Designing a minibinder against a Bacillales aminoglycoside adenylyltransferase

The site on this aminoglycoside adenylyltransferase from Bacillales posed a mixed chemical problem: acidic side chains lay among aromatic rings, arginines and exposed backbone. A binder had to cover the nonpolar surfaces while finding partners for polar groups that would lose their water. All structures and binding effects described here were computed, and none was measured in a laboratory.

Target sequence: MLIQDEVLYLRPVTPRDAEAIHASVTEPEIRYLTGTHSLFTVEQVRQHIVTCEDDDSRIDFAVCLREDDTMIGEGGIVEIDVANQLAYFRIAMLGMKNTGKGYGTRAVLLAVRYVFDVLKLNRLQLEVYSHNPHAKRSYEKVGFQVEGILREKLLWDGVYSDEIVMSILRKDYEKKGTAQ

Starting binder, 68 residues: MTISDNQIDIEFESKAEYLAFRRAFSRIVRKYGIPHSDGSGYHFAFYDNFYFAFIRKKGEYVFRIKKL

Predicted complex (target, then binder):
């Protein structure tokens, strides 16, 4: 267990999670929202998970419901740079069925709390495509701010989308201190 | 360089060399349509029965090659 609130907890991803992750990343809408052009097999997903377990610059996590331990999302705190006190961030719900229920925003907050309170970093960065406004709103609610836009970075079915760079700093996190 | 059961780990002497190689690798996999990920924190590819990944291991910058 990495961190939890009253509804969700984050735990390390393990090779046993490969089937659930694979099922999600093969859904067309999930692929679109994340800009994922490549397709992988379950065993390729599992091998990547195994390799990531050896990588000390990342923490890959599962998002789980406390109620019944159902895995509803996955993500990572990646390219952890201790010298500069920063990392990069990614998160996705497992399948469209787990979206639109407030779980995404809650999970992002848990990851941000882990980054600032446990890893004690100063900066967390992410990228989100302009065609995914729901995710962008979730990041904004947590305190992420836009730093830049890479115009027309993704082409999907003949349509261009921008890549939006967002970040949150420790001082922003500390000011946002929450009334839950 | 480390070799074990169907796996080779190549260590880079510097972050700059590692990132330069990673950029070159990304250009190749994109050029040839090789199944890959090269977004933030996700630098890997699969070609034939080989897996390629860029990781940090025990503080070292590592390119991993694994035969599946």
């Amino acid at each position: 267990m990495l961190i939890q609130d009253e509804v969700l907890y984050l735990r390390p991803v393990t090779p046993r999670d490969a089937e659930a992750i694979h099922a999600s990343v093969t859904e067309p809408e999930i692929r679109y929202l994340t800009g994922t052009h490549s397709l992988f097999t379950v065993e390729q997903v599992r091998q990547h998970i195994v390799t990531c377990e050896d990588d000390d610059s990342r923490i890959d996590f599962a998002v789980c419901l406390r109620e019944d331990d159902t895995m509803i999302g996955e993500g990572g705190i990646v390219e952890i740079d201790v010298a500069n006190q920063l990392a990069y961030f990614r998160i996705a719900m497992l399948g469209m069925k787990n979206t639109g229920k407030g779980y995404g925003t809650r999970a992002v907050l848990l990851a941000v709390r882990y980054v600032f309170d446990v890893l004690k970093l100063n900066r967390l960065q992410l990228e989100v495509y302009s065609h995914n406004p729901h995710a962008k709103r979730s990041y904004e609610k947590v305190g992420f701010q836009v730093e830049g836009i890479l115009r027309e970075k993704l082409l999907w079915d003949g349509v261009y989308s921008d890549e939006i760079v967002m970040s949150i700093l420790r001082k922003d996190y500390e000011k946002k201190g929450t009334a839950q | 360089m480390t070799i074990s059961d169907n796996q080779i780990d190549i260590e880079f002497e510097s972050k700059a060399e590692y990132l330069a190689f990673r950029r070159a690798f990304s250009r190749i996999v994109r050029k040839y349509g090789i199944p890959h990920s090269d977004g933030s924190g996700y630098h890997f590819a699969f070609y034939d029965n080989f897996y390629f990944a860029f990781i940090r291991k025990k503080g070292e910058y590592v390119f991993r090659i694994k035969k599946l």

In the starting model, the binder's loop around positions 40 to 42 reached target E79, Y88, R90 and E127. Its strands lay against target F40 and the helix carrying Q44, Q47, H48 and T51, while binder residues 56 to 59 met the target loop around D56.

Trial 1. Changing R to E at position 27 left predicted binding about the same. Neither side chain, on the binder's first helix, made lasting contact with the target, which probably explains why a charge reversal mattered so little. The starting design remained the running best.

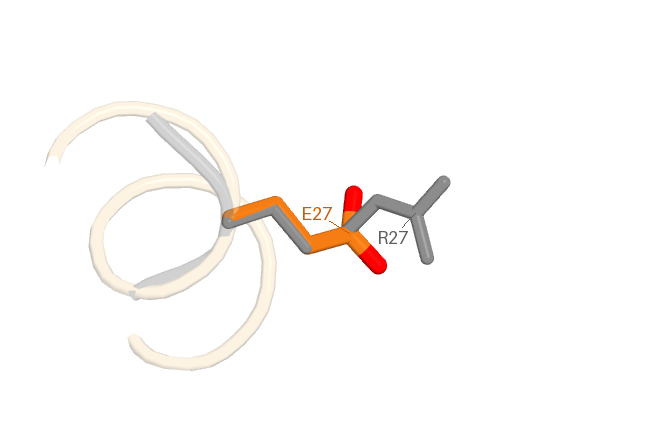
R to E at binder position 27, with no target residue near enough to draw; close-ups show the old side chain in gray, the new in orange and target residues in blue. In every panel, a dashed line is a polar contact in that particular model; the text counts only contacts that most of the models share.

Trial 2. With F to N at position 46, the design ranked level with the running best. The smaller, polar asparagine on the binder's third strand still rested against target F40 and Q44, and binder R64 gained contact with target T51. An aromatic ring seemed unnecessary here. The substitution was not kept.

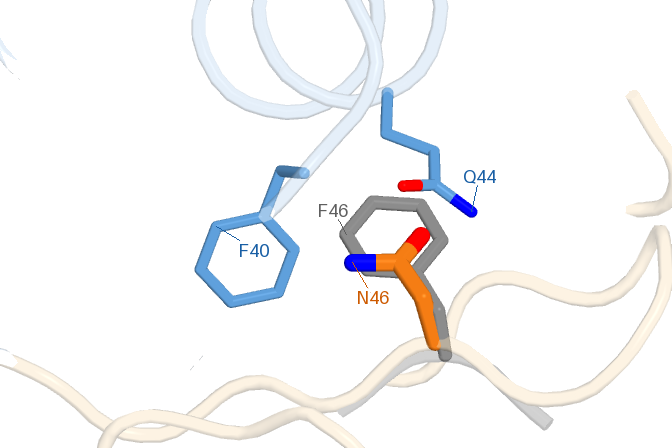
F to N at binder position 46, beside target F40 and Q44.

Trial 3. Substituting G to V at position 59 was predicted to weaken binding greatly, and was discarded. The backbone of this loop glycine had hydrogen-bonded to target D56, but the variant could not be placed reliably on the target. Glycine allows backbone angles and close approaches that branched valine resists, so strain or crowding was a plausible cause.

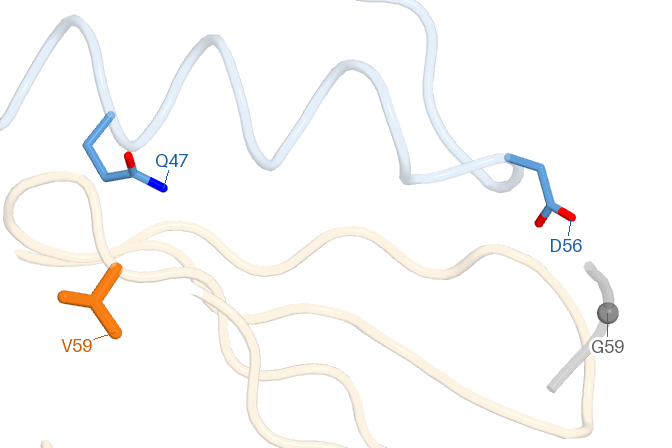
G to V at binder position 59, with the variant overlaid on the earlier pose near target Q47 and D56.

Trial 4. R to H at position 64 made no clear difference in silico and was not adopted. The arginine, on the fifth strand, had formed a salt bridge with target D54, whereas histidine only grazed target T51. Binder R56 meanwhile gained a salt bridge with target D56 and a hydrogen bond to the target's I80 backbone, which may have offset the loss.

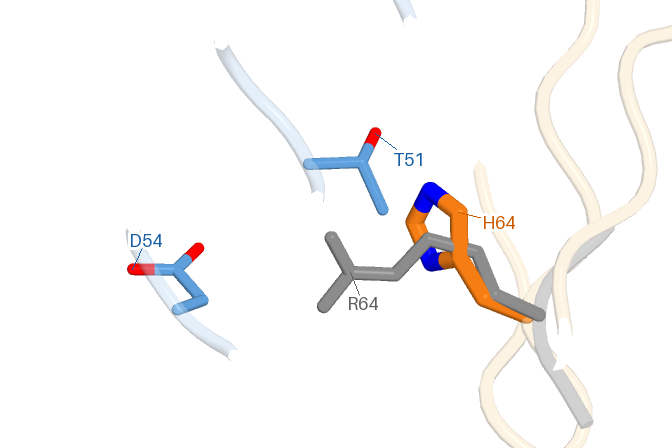
R to H at binder position 64, beside target T51 and D54.

Trial 5. After K to E at position 57, predicted binding was essentially unchanged. The lysine, on the fourth strand, had only brushed target D54 and D56. Glutamate settled against D54 despite their like charges, and binder R64 lost its packing there. A new salt bridge from binder R56 to target D56 possibly compensated. The running best stood.

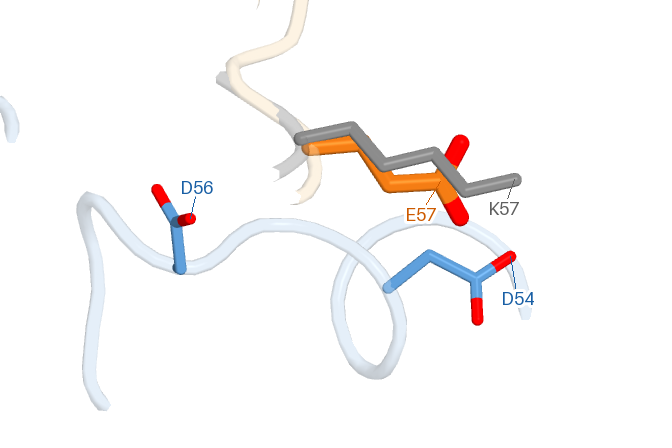
K to E at binder position 57, beside target D54 and D56.

Trial 6. H to M at position 36 together with R to F at position 56 ranked much like the running best, and neither was kept. In the loop, M36 traded a backbone hydrogen bond to target S38 for packing against target F40 and H48. On the fourth strand, F56 lost contact with target S57 but preserved the backbone hydrogen bonds to target D55 and D56, which need no particular side chain. Binder G41, Y51 and I55 also lost some contact, so gains and losses may have balanced.

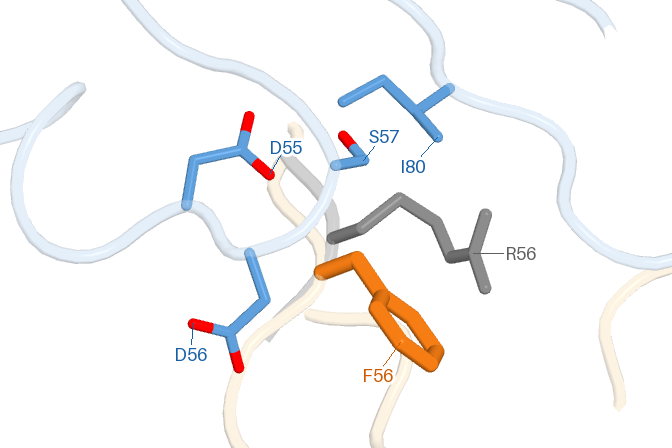
R to F at binder position 56, with target D55, D56, S57 and I80.

Trial 7. S to R at position 40 outperformed the running best in silico and replaced it. The loop serine had touched target Y88 and hydrogen-bonded to target E127. Arginine stayed against Y88 and formed salt bridges with both E127 and target E79, suggesting that its length and positive charge suited this acidic patch. Binder Y42 gained packing and a hydrogen bond with target R58. The improvement came even though binder R22 and H43 lost their bonds to E79.

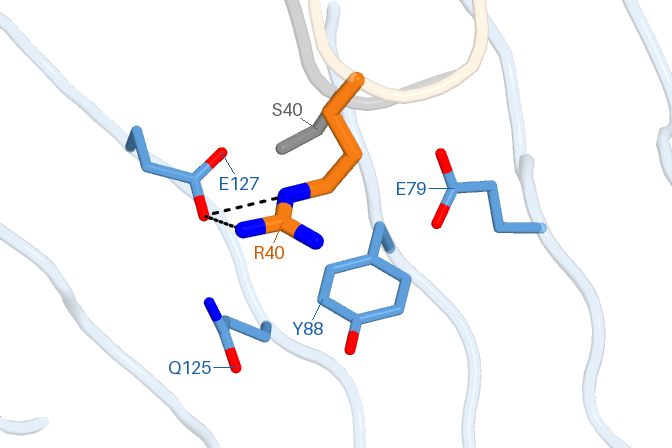
S to R at binder position 40, among target E79, Y88, Q125 and E127.

Trial 8. Combining F to K at position 54 with I to H at position 55 gave a far poorer predicted binder, which was dropped. On the fourth strand, F54 had scarcely reached target D55, while I55 had lain against target T51 and D55. The variant had no dependable binding pose. Replacing neighbouring hydrophobic residues with polar ones may have disturbed the binder's fold or its interface, but their roles could not be separated.

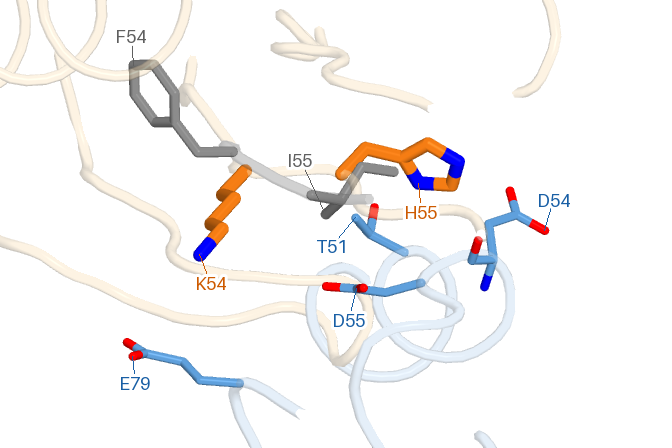
F to K at binder position 54 and I to H at position 55, overlaid on the earlier pose near target T51, D54, D55 and E79.

Trial 9. Predicted binding was weaker with F to Y at position 44 and F to D at position 46, so the running best stood. Both positions lay on the third strand. Y44 kept the contacts with target F40 and H48, but D46 touched only target Q44 and no longer F40. Binder Y42 also lost hold of target R58. Since asparagine had been tolerated at 46, a negative charge there may have been the liability, although the added hydroxyl at 44 could also have contributed.

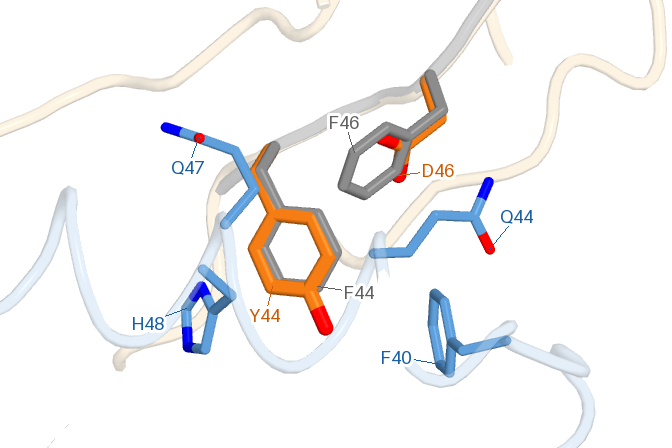
F to Y at binder position 44 and F to D at position 46, with target F40, Q44, Q47 and H48.

Trial 10. G to R at position 39, paired with D to K at position 48, was predicted to strengthen binding, and both entered the running best. Neither loop position had previously held a contact. R39 now lay against target G35 and hydrogen-bonded to the target's T34 and G35 backbone and to T36, a natural role for arginine's donor-rich tip. Binder R22 regained its salt bridge with target E79. K48 stayed out of contact, but its positive charge might have helped at a distance, so the gain could not be assigned to R39 alone.

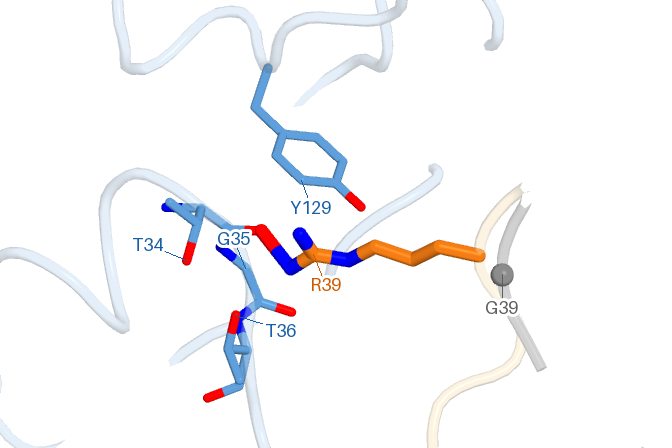
G to R at binder position 39, with target T34, G35, T36 and Y129.

Trial 11. The variant with R to M at position 40 and I to Q at position 55 underperformed in silico and was set aside. Methionine kept the packing against target E79 and Y88 but could not form the salt bridges to E79 and E127. Q55 still touched target D55, and exchanged packing on target T51 for hydrogen bonds to that residue's backbone and to target D54. New salt bridges from binder K15 to target D81 and binder R56 to target D56 did not rescue the design. Losing the charge at 40 was a likely cause, consistent with trial 7, though not isolated here.

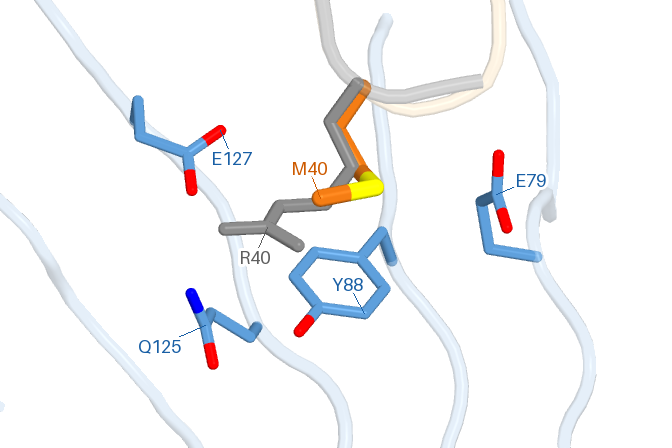
R to M at binder position 40, among target E79, Y88, Q125 and E127.

Trial 12. F to H at position 44 with Y to V at position 51 ranked far lower and was rejected. H44 hydrogen-bonded to target H48 and touched it and T51, but left target F40. On the fourth strand, Y51 had covered target Q47 and T51 and hydrogen-bonded to H48, whereas the short valine held no contact. Binder R22, R39 and Y42 also lost interactions, despite new ones from D38 and Y42. The two large rings probably helped seat the binder against the target helix, though their separate contributions were unknown.

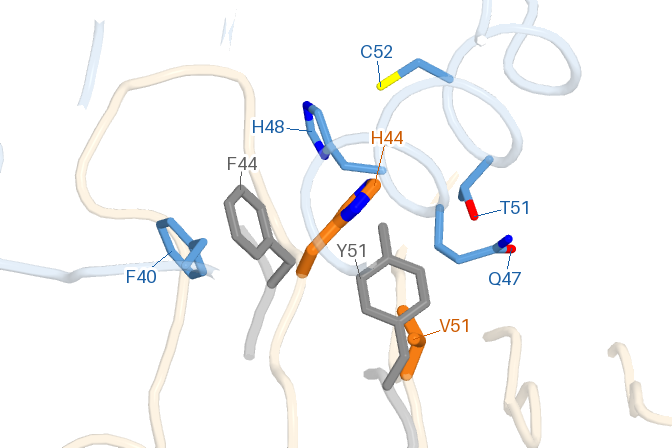
F to H at binder position 44 and Y to V at position 51, with target F40, Q47, H48, T51 and C52.

Trial 13. G to N at position 33 had no appreciable effect on predicted binding and was not carried forward. This loop position stayed clear of the target with either residue, and apparently had room for a small polar side chain.

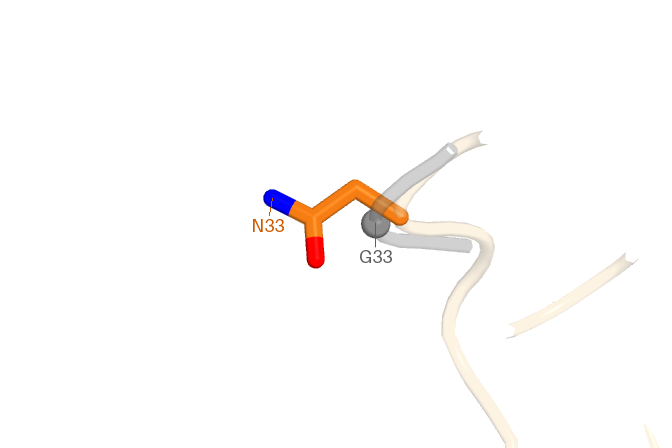
G to N at binder position 33, with no target residue near enough to draw.

Trial 14. Changing Y to Q at position 42 produced a comparable predicted binder, and the running best was retained. The loop tyrosine had lain against target R58, V78 and R90 and hydrogen-bonded to R58. Glutamine kept the R90 contact and hydrogen-bonded to target H48 instead. Binder Y51 gained a hydrogen bond to target T51, while binder R39 lost its bond to target G35. The position seemed to accept different polar arrangements.

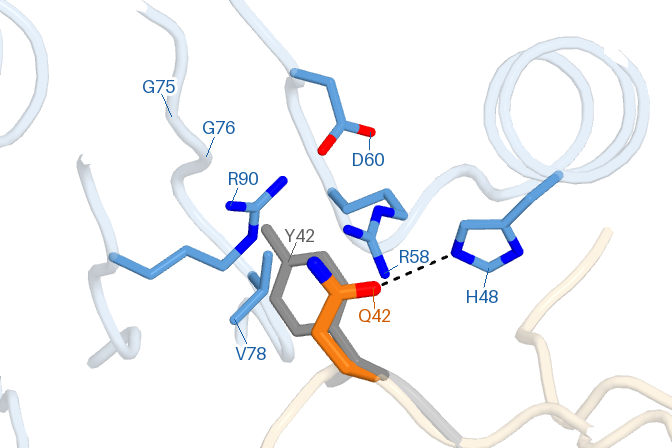
Y to Q at binder position 42, surrounded by target H48, R58, D60, G75, G76, V78 and R90.

Trial 15. With R to H at position 22 and L to K at position 68, predicted binding was much weaker, and the pair was dropped. On the first helix, H22 lost the salt bridge to target E79. At the chain's end, K68 lost leucine's contact with target Q47. Binder R39 and Y42 also gave up contacts, although Y42 reached target H48 and binder H43 bonded to E79. Trial 7 had improved without the R22 bridge, so these contacts did not fully explain so large a drop.

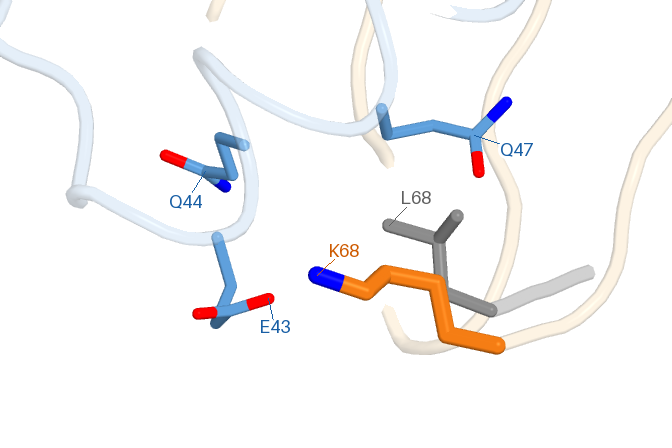
L to K at binder position 68, near target E43, Q44 and Q47.

Trial 16. I to V at position 3 left the ranking practically unchanged and was not kept. Neither residue, on the binder's first strand, engaged the target, and removing a methylene group there appeared harmless.

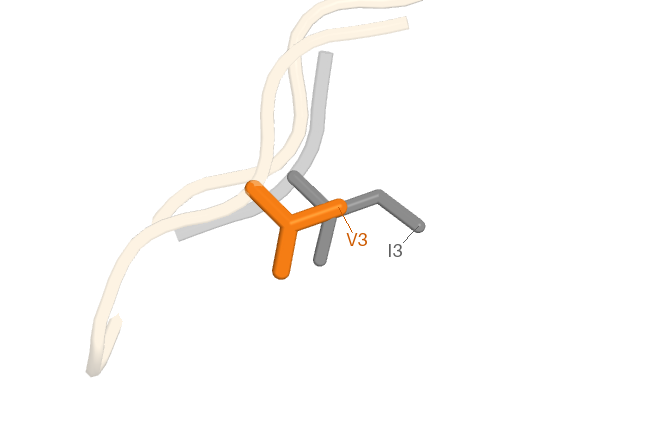
I to V at binder position 3, with no target residue near enough to draw.

The best design overall came from trial 10. It carried S to R at position 40, G to R at position 39 and D to K at position 48, and it ranked higher than the start, with a confidently modelled interface.

Final binder: MTISDNQIDIEFESKAEYLAFRRAFSRIVRKYGIPHSDRRGYHFAFYKNFYFAFIRKKGEYVFRIKKL

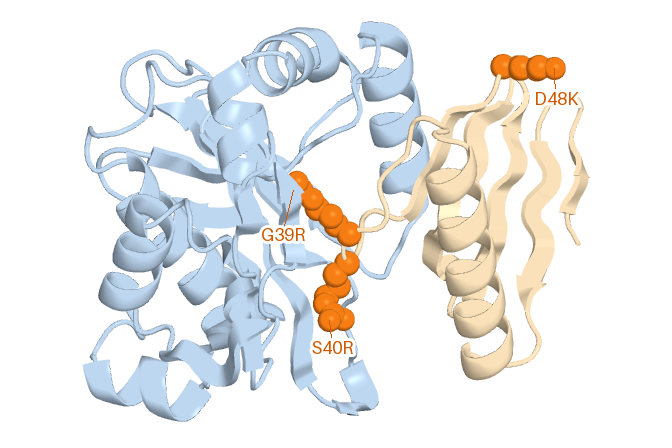
The whole final complex, with the target in pale blue, the binder in pale orange and side chains that differ from the start as orange spheres.

For this target, the predictions most clearly favored a long, positive side chain at binder position 40, lying against target Y88 and pairing with E79 and E127. They also favored arginine at 39, donating hydrogen bonds to the target's T34 to T36 loop, together with lysine at 48. The models supported keeping large aromatic residues at binder 44 and 51 against target F40 and the neighbouring helix, and glycine at 59, where backbone bonds from binder 56 to 59 met target D55 and D56. Binder positions 42, 56, 57 and 64 tolerated the alternatives tried, as did 46 with neutral asparagine. The predictions argued against valine at 59 and, on evidence from paired substitutions only, against removing the charge at 40, placing an acid at 46, shrinking the rings at 44 and 51, making 54 and 55 polar, or replacing R22 and L68 together.